The target is a sigma-70 family RNA polymerase sigma factor from Blautia.

Target sequence: MVILQAESAELHQNIAKLSEHEQFIIKSIYFEGMKQVELAKILGISKVRMSQKVSAILKKMRKMYEMG

Starting nanobody, numbered sequentially along the chain: QVQLVESGGGLVQAGGSLRLSCGASGTSGKFYYMGWYRQASGKQRELVASILRSGGTNYADSVKGRFTISRDNAKNTVYLQMNSLKPEDTAVYYCKAYLLDPYGISNYWGQGTQVTVSS

Every structure and binding effect described here is computed by a prediction model, not measured.

The first variant makes four mutations in the nanobody: S50A, Y98H, D101R and N107P. On the target, S50 hydrogen bonds to the I42 backbone, Y98 rests against F24 and M34, the backbone of D101 bonds to K27, and N107 bonds to E32. The variant is predicted to bind far more weakly. It has no reliable modelled placement, so the loss cannot be traced to any one change.

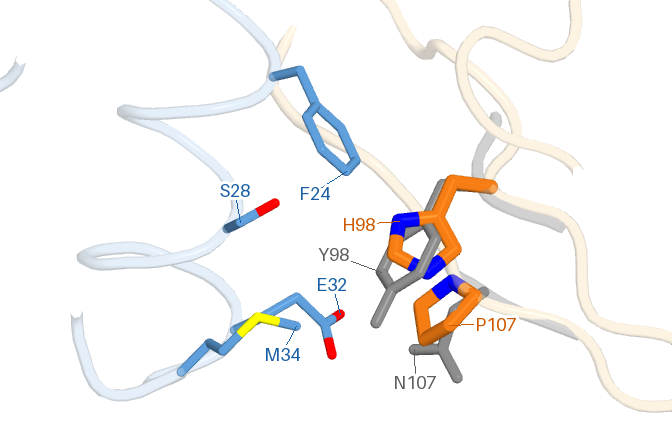
Y98H and N107P overlaid on the parent's pose, with old side chains in gray, new ones in orange, and target F24, S28, E32 and M34 in blue. Throughout, dashed lines are the polar contacts of just the one model drawn; the text follows the consensus of the predictions, so the two can differ.

Again from the starting sequence, N58L replaces an asparagine that hydrogen bonds to the backbone of target K41 and I42, and I105L reshapes a side chain touching target F24, K27 and E32. The pair is expected to reduce affinity greatly. No dependable complex emerges, though leucine's inability to make asparagine's side-chain hydrogen bonds may contribute.

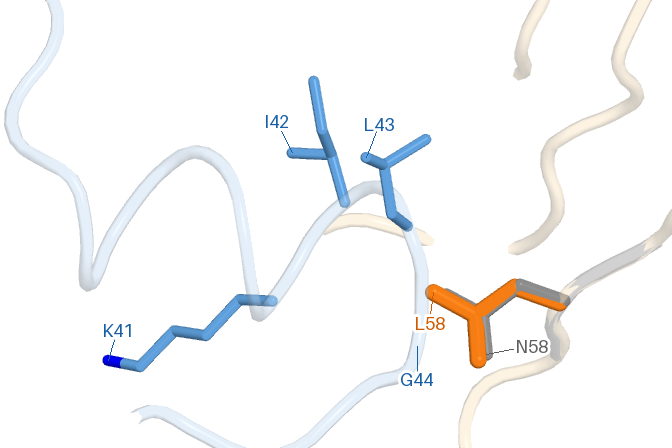
N58L overlaid on the parent's pose beside target K41, I42, L43 and G44.

Next, I105L is combined with L52P and Y98F. L52 in CDR2 lies against target L43, while both CDR3 residues touch target F24. Predicted binding is much weaker, and the placement is again uncertain. Proline could distort CDR2, but its effect cannot be separated from the other two.

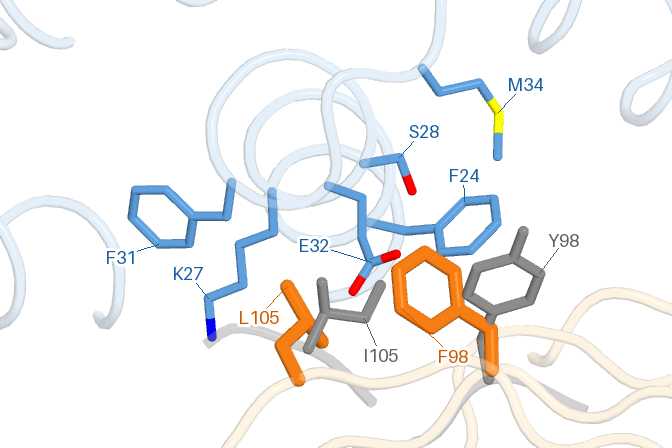
I105L and Y98F overlaid on the parent's pose near target F24, K27, E32 and M34.

G29D, Y33V and I105V alter a glycine with no stable target contact, a tyrosine lying against target F24 and I42, and the isoleucine beside target F24, K27 and E32. Together they are expected to enhance affinity, and this variant becomes the parent sequence. V33 retains F24, while V105 keeps its neighbours and adds a backbone hydrogen bond to E32. Binder L47, Y98 and P102 gain contacts with target K41, I42 and K27, respectively, although some others go, including the bond from binder N107 to E32. The smaller valines may let the nanobody settle into a better fit.

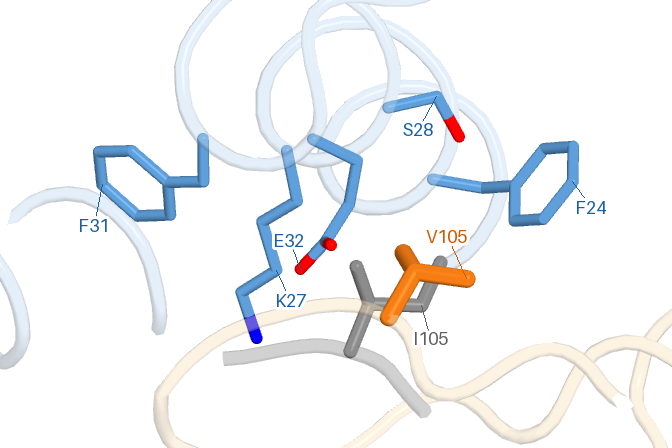
I105V among target F24, K27, S28, F31 and E32.

The new parent sequence receives Y32F, P102L and G104A. Y32 touches target E20 and F24 and hydrogen bonds to H21, the P102 backbone bonds to target K27, and G104 only grazes the surface. This variant is predicted to bind more weakly. L102 preserves the backbone bond, but F32 touches H21 without bonding to it, making the missing hydroxyl a plausible cause.

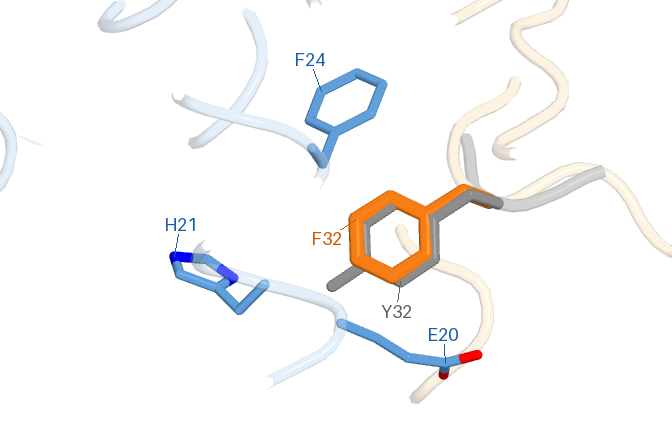
Y32F beside target E20, H21 and F24.

G104L enlarges that grazing glycine, and V105A trims the valine seated against target F24, K27 and E32. A large drop in affinity is expected. Neither new residue holds a consistent contact, and the backbone bond to E32 is gone. Alanine may be too small to anchor the loop, or leucine may force it into another shape.

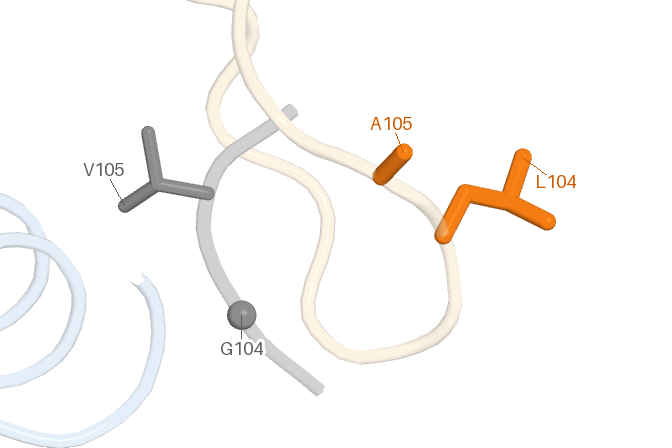
V105A and G104L, with the parent overlaid on the variant's pose.

Another variant combines V33Y, L100D, D101E and V105F. In the parent sequence, both valines touch target F24, L100 spans target E20, Q23, F24 and K27, and the D101 backbone bonds to K27. The combination is predicted to bind far more weakly. D100 forms a salt bridge with K27 but gives up leucine's packing, and binder Y98 and P102 lose their contacts with target I42 and K27, respectively. A charge pair seems a poor trade for nonpolar coverage, though the two added rings may also disturb the fit.

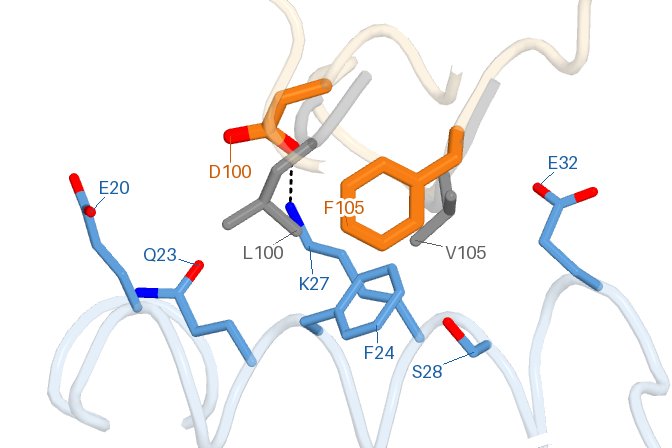
V105F and L100D with target E20, Q23, F24, K27, S28 and E32.

L52W, Y98L and V105N change a leucine now just brushing target L43, a tyrosine covering target F24, M34 and I42, and the valine on F24, K27 and E32. These mutations are expected to reduce affinity sharply. The model finds no trustworthy arrangement, so contacts offer no explanation, but losing a ring and adding a polar amide near F24 could both be costly.

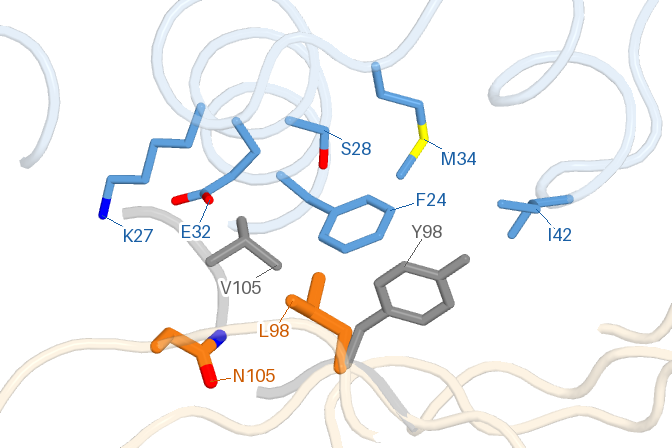
V105N and Y98L overlaid on the parent's pose near target F24, K27, E32, M34 and I42.

Within CDR3, L100P replaces the leucine lying along the target helix from E20 to K27, and G104I replaces the glycine skimming target K27, F31 and E32. Much weaker binding is predicted, with no convincing docked position. Proline and the branched isoleucine both restrict the backbone, so the loop may struggle to adopt its binding shape.

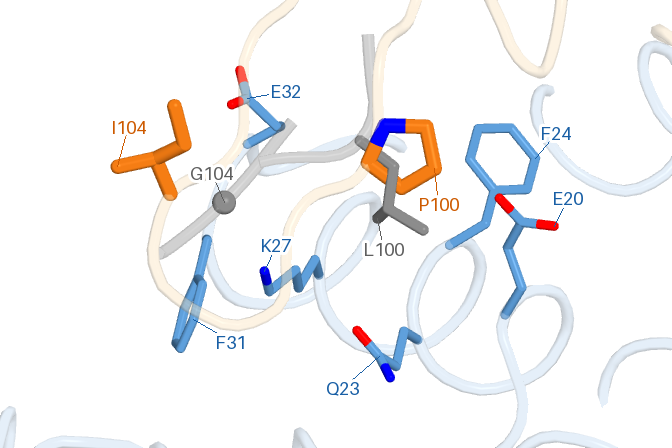
L100P and G104I with target E20, Q23, F24, K27, F31 and E32.

L100Q changes the same leucine, this time alongside N58H. In this parent sequence, N58 hydrogen bonds to the backbone of target K41 and touches G44. The pair is expected to reduce affinity substantially, and the complex is too uncertain to read. Glutamine may be too polar for the surface around target F24, while histidine may not reproduce asparagine's bonding geometry.

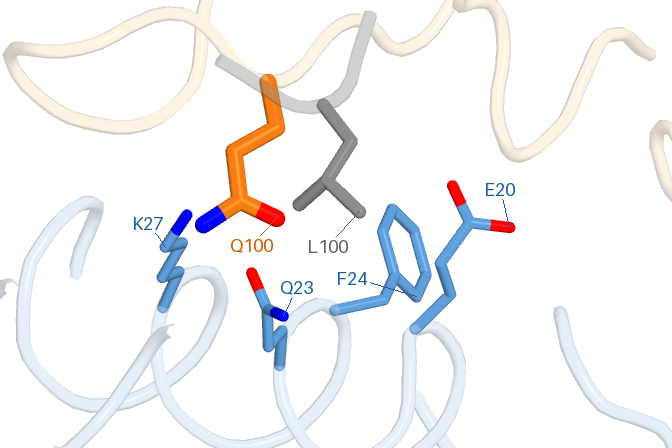
L100Q overlaid on the parent's pose beside target E20, Q23, F24 and K27.

V33Y and Y103E act on the valine touching target F24 and the tyrosine resting on target H12. The resulting nanobody is predicted to bind more weakly. E103 makes only glancing contacts, and Y33 touches target I42 instead of F24. Binder L47 and P102 also lose their hold on target K41 and K27, respectively. Both the missing ring at 103 and the added bulk at 33 could be responsible.

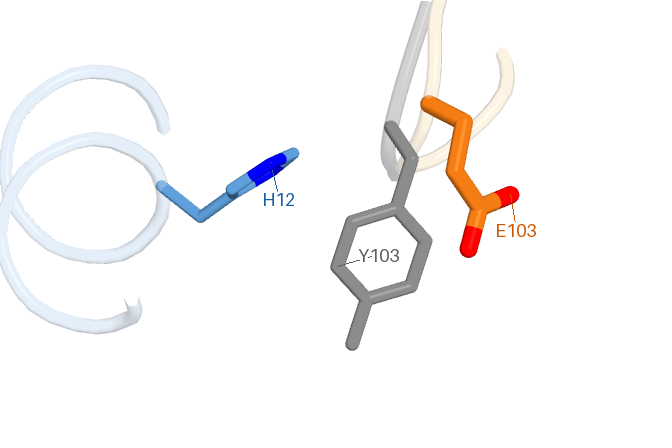
Y103E next to target H12.

Y32F returns with N58R, altering the residues that hydrogen bond to target H21 and the K41 backbone. Affinity is expected to fall. F32 still lies against target E20, H21 and F24, and R58 still meets G44, but both hydrogen bonds disappear. This suggests that simple contact does not replace a well-placed polar group at these sites.

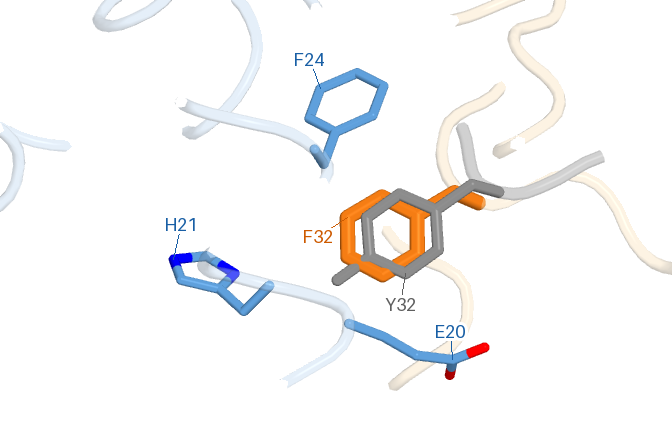
Y32F with target E20, H21 and F24.

Y32W changes that tyrosine again, while R53S removes the arginine that forms a salt bridge with target E20. This variant is predicted to bind much more weakly. W32 touches target E20, H21 and F24 without the hydrogen bond, and S53 has no lasting contact. Losing polar links to adjacent target residues probably loosens this end of the interface.

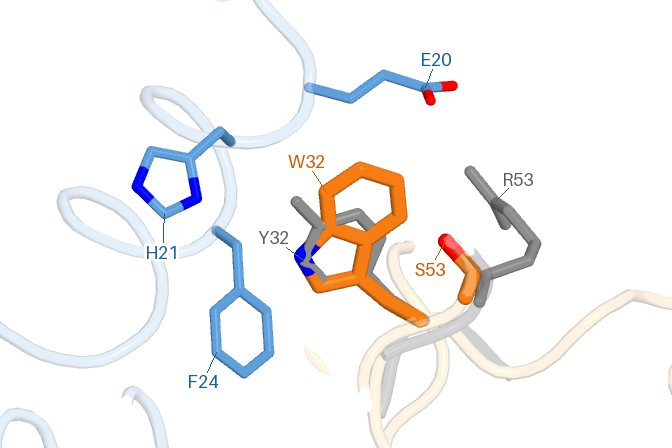
Y32W and R53S near target E20, H21 and F24.

R53S next appears with S54N, L100S and V105L. R53 pairs with target E20, S54 has no stable contact, and L100 and V105 both touch target F24 and K27. The set is expected to reduce affinity. The salt bridge and the P102 backbone bond vanish, S100 trades packing for a hydrogen bond to K27, and L105 reaches target S28 but loses its bond to E32. The decline is milder than in the preceding variant, which hints that Y32W added to the loss there.

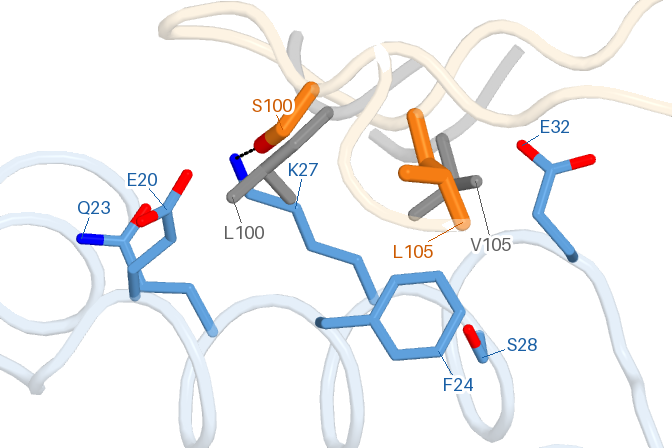
V105L and L100S with target E20, Q23, F24, K27, S28 and E32.

K30I changes a CDR1 lysine with no consistent target contact, and D101G changes the aspartate whose backbone bonds to target K27. The variant is predicted to bind more tightly, and both mutations join the parent sequence. The contacts do not explain the gain, since I30 finds no regular partner and G101 keeps the same bond. Glycine might ease the loop's turn, but neither mutation is tested alone.

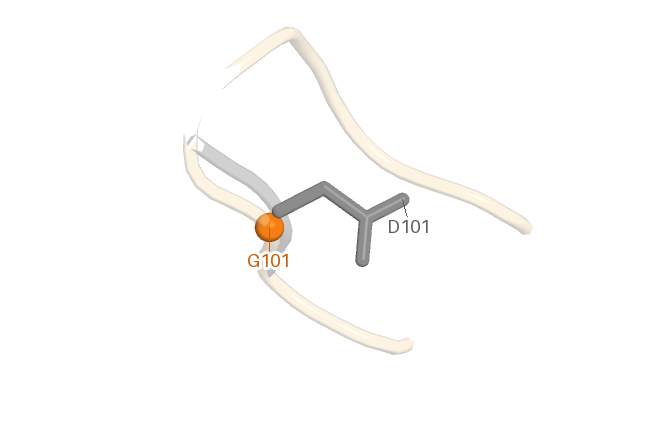
D101G in the nanobody.

On this background, Y32G and Y103H replace two tyrosines, one against target E20, H21 and F24 and the other against target H12. Binding is predicted to be far weaker, and the nanobody cannot be placed reliably. Glycine removes both ring and hydroxyl at 32, a likely cost, although the histidine may contribute too.

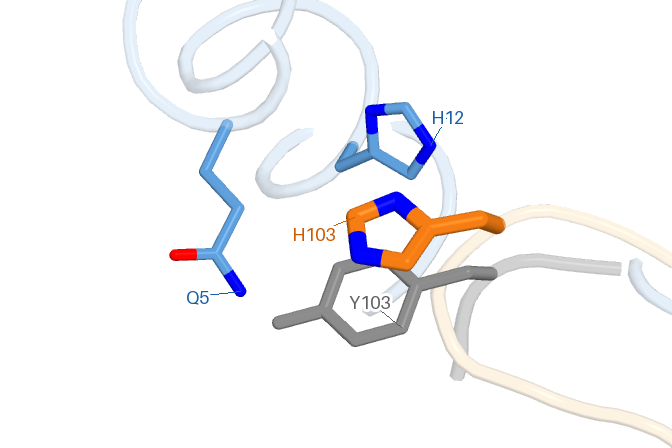
Y103H with target Q5 and H12.

Y98T and L100V shorten two broadly contacting side chains: Y98 covers target F24, M34 and I42, and L100 covers target E20, Q23, F24 and K27. The pair is expected to reduce affinity greatly. T98 reaches only F24, and V100 only E20 and F24. Valine is still nonpolar, so reach appears to matter here as well as hydrophobicity.

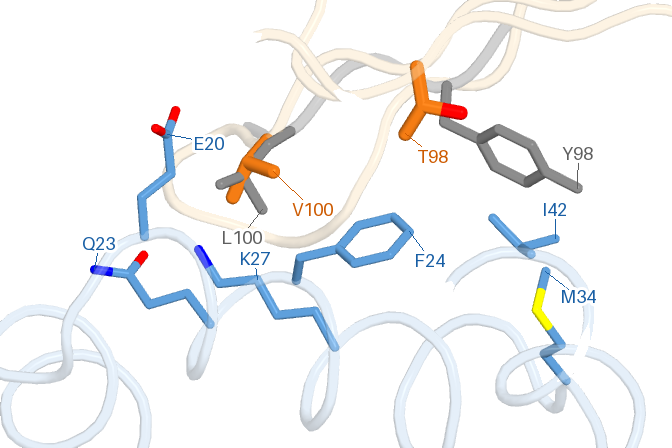
L100V and Y98T among target E20, Q23, F24, K27, M34 and I42.

L52I, S54D, G56S and G104S all fall at the margins of the interface. L52 brushes target L43, G104 skims target K27, F31 and E32, and the other two have no stable partner. These mutations are expected to enhance affinity, and all four enter the parent sequence. I52 now sits against L43, while S104 remains a light contact and D54 and S56 stay unengaged. Better packing at 52 is a reasonable explanation, though no variant isolates it.

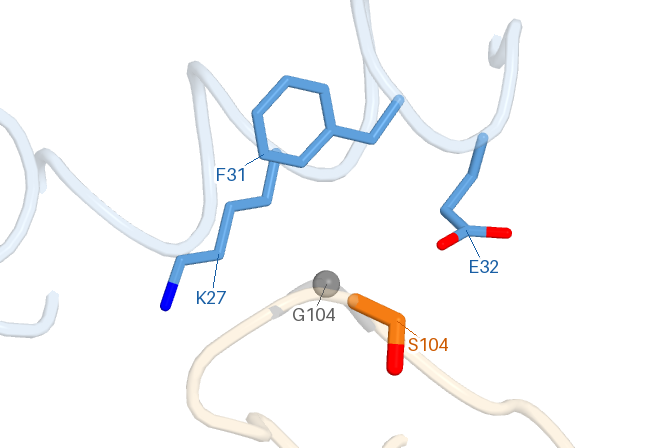
G104S near target K27, F31 and E32.

V33Y, I52L and G101D restore three starting residues. V33 now touches target F24 and I42, I52 meets target L43, and the G101 backbone bonds to target K27. The variant is predicted to bind more weakly, so the parent sequence stands. D101 keeps the bond, but Y33 loses F24, L52 only grazes H21 and L43, and binder L47 and N58 lose target K41. As before, tyrosine at 33 may shift how the nanobody sits.

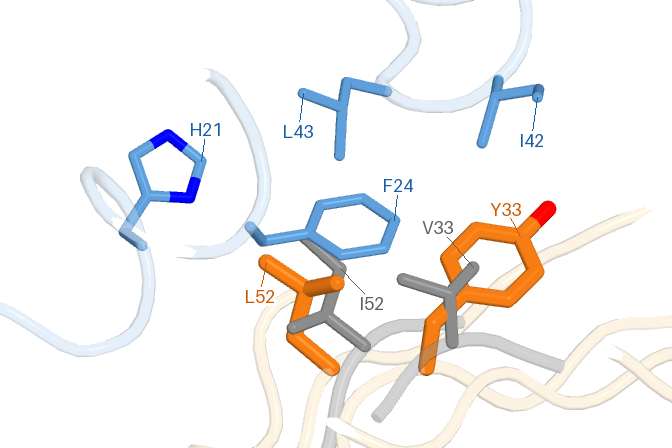
V33Y and I52L with target H21, F24, I42 and L43.

The best design carries G29D, K30I, Y33V, L52I, S54D, G56S, D101G, G104S and I105V. It is predicted to bind far more tightly than the starting nanobody, with a confidently modelled interface.

Final sequence: QVQLVESGGGLVQAGGSLRLSCGASGTSDIFYVMGWYRQASGKQRELVASIIRDGSTNYADSVKGRFTISRDNAKNTVYLQMNSLKPEDTAVYYCKAYLLGPYSVSNYWGQGTQVTVSS

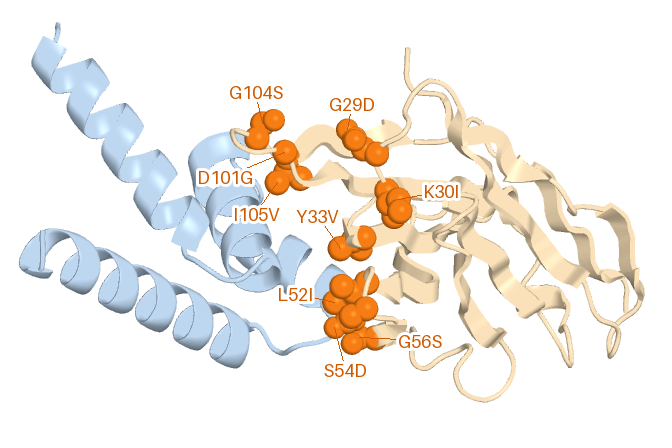
The final complex, with the target in pale blue, the nanobody in pale orange, and side chains that differ from the start as orange spheres.

Against this target, the predictions favor a binder that surrounds target F24 with well-sized nonpolar groups: tyrosine at 98 extending to target M34 and I42, leucine at 100 along the helix, and compact valines at 33 and 105. Toward the edges, they favor isoleucine at 52 against target L43 and tyrosine at 103 against target H12.

They also favor keeping the polar links from binder Y32 to target H21, R53 to E20, and S50 and N58 to the backbone of I42 and K41. CDR3 bonds to target K27 and E32 through its own backbone at 101, 102 and 105, so loop shape probably matters, and small residues at 101 and 104 suit it.

The changes to avoid are those that remove these polar links, shorten 98 or 100, put polar side chains at 100 or 105, or add substantial bulk at 33, 104 or 105. Because every variant carries several mutations, each of these preferences is inferred from combinations.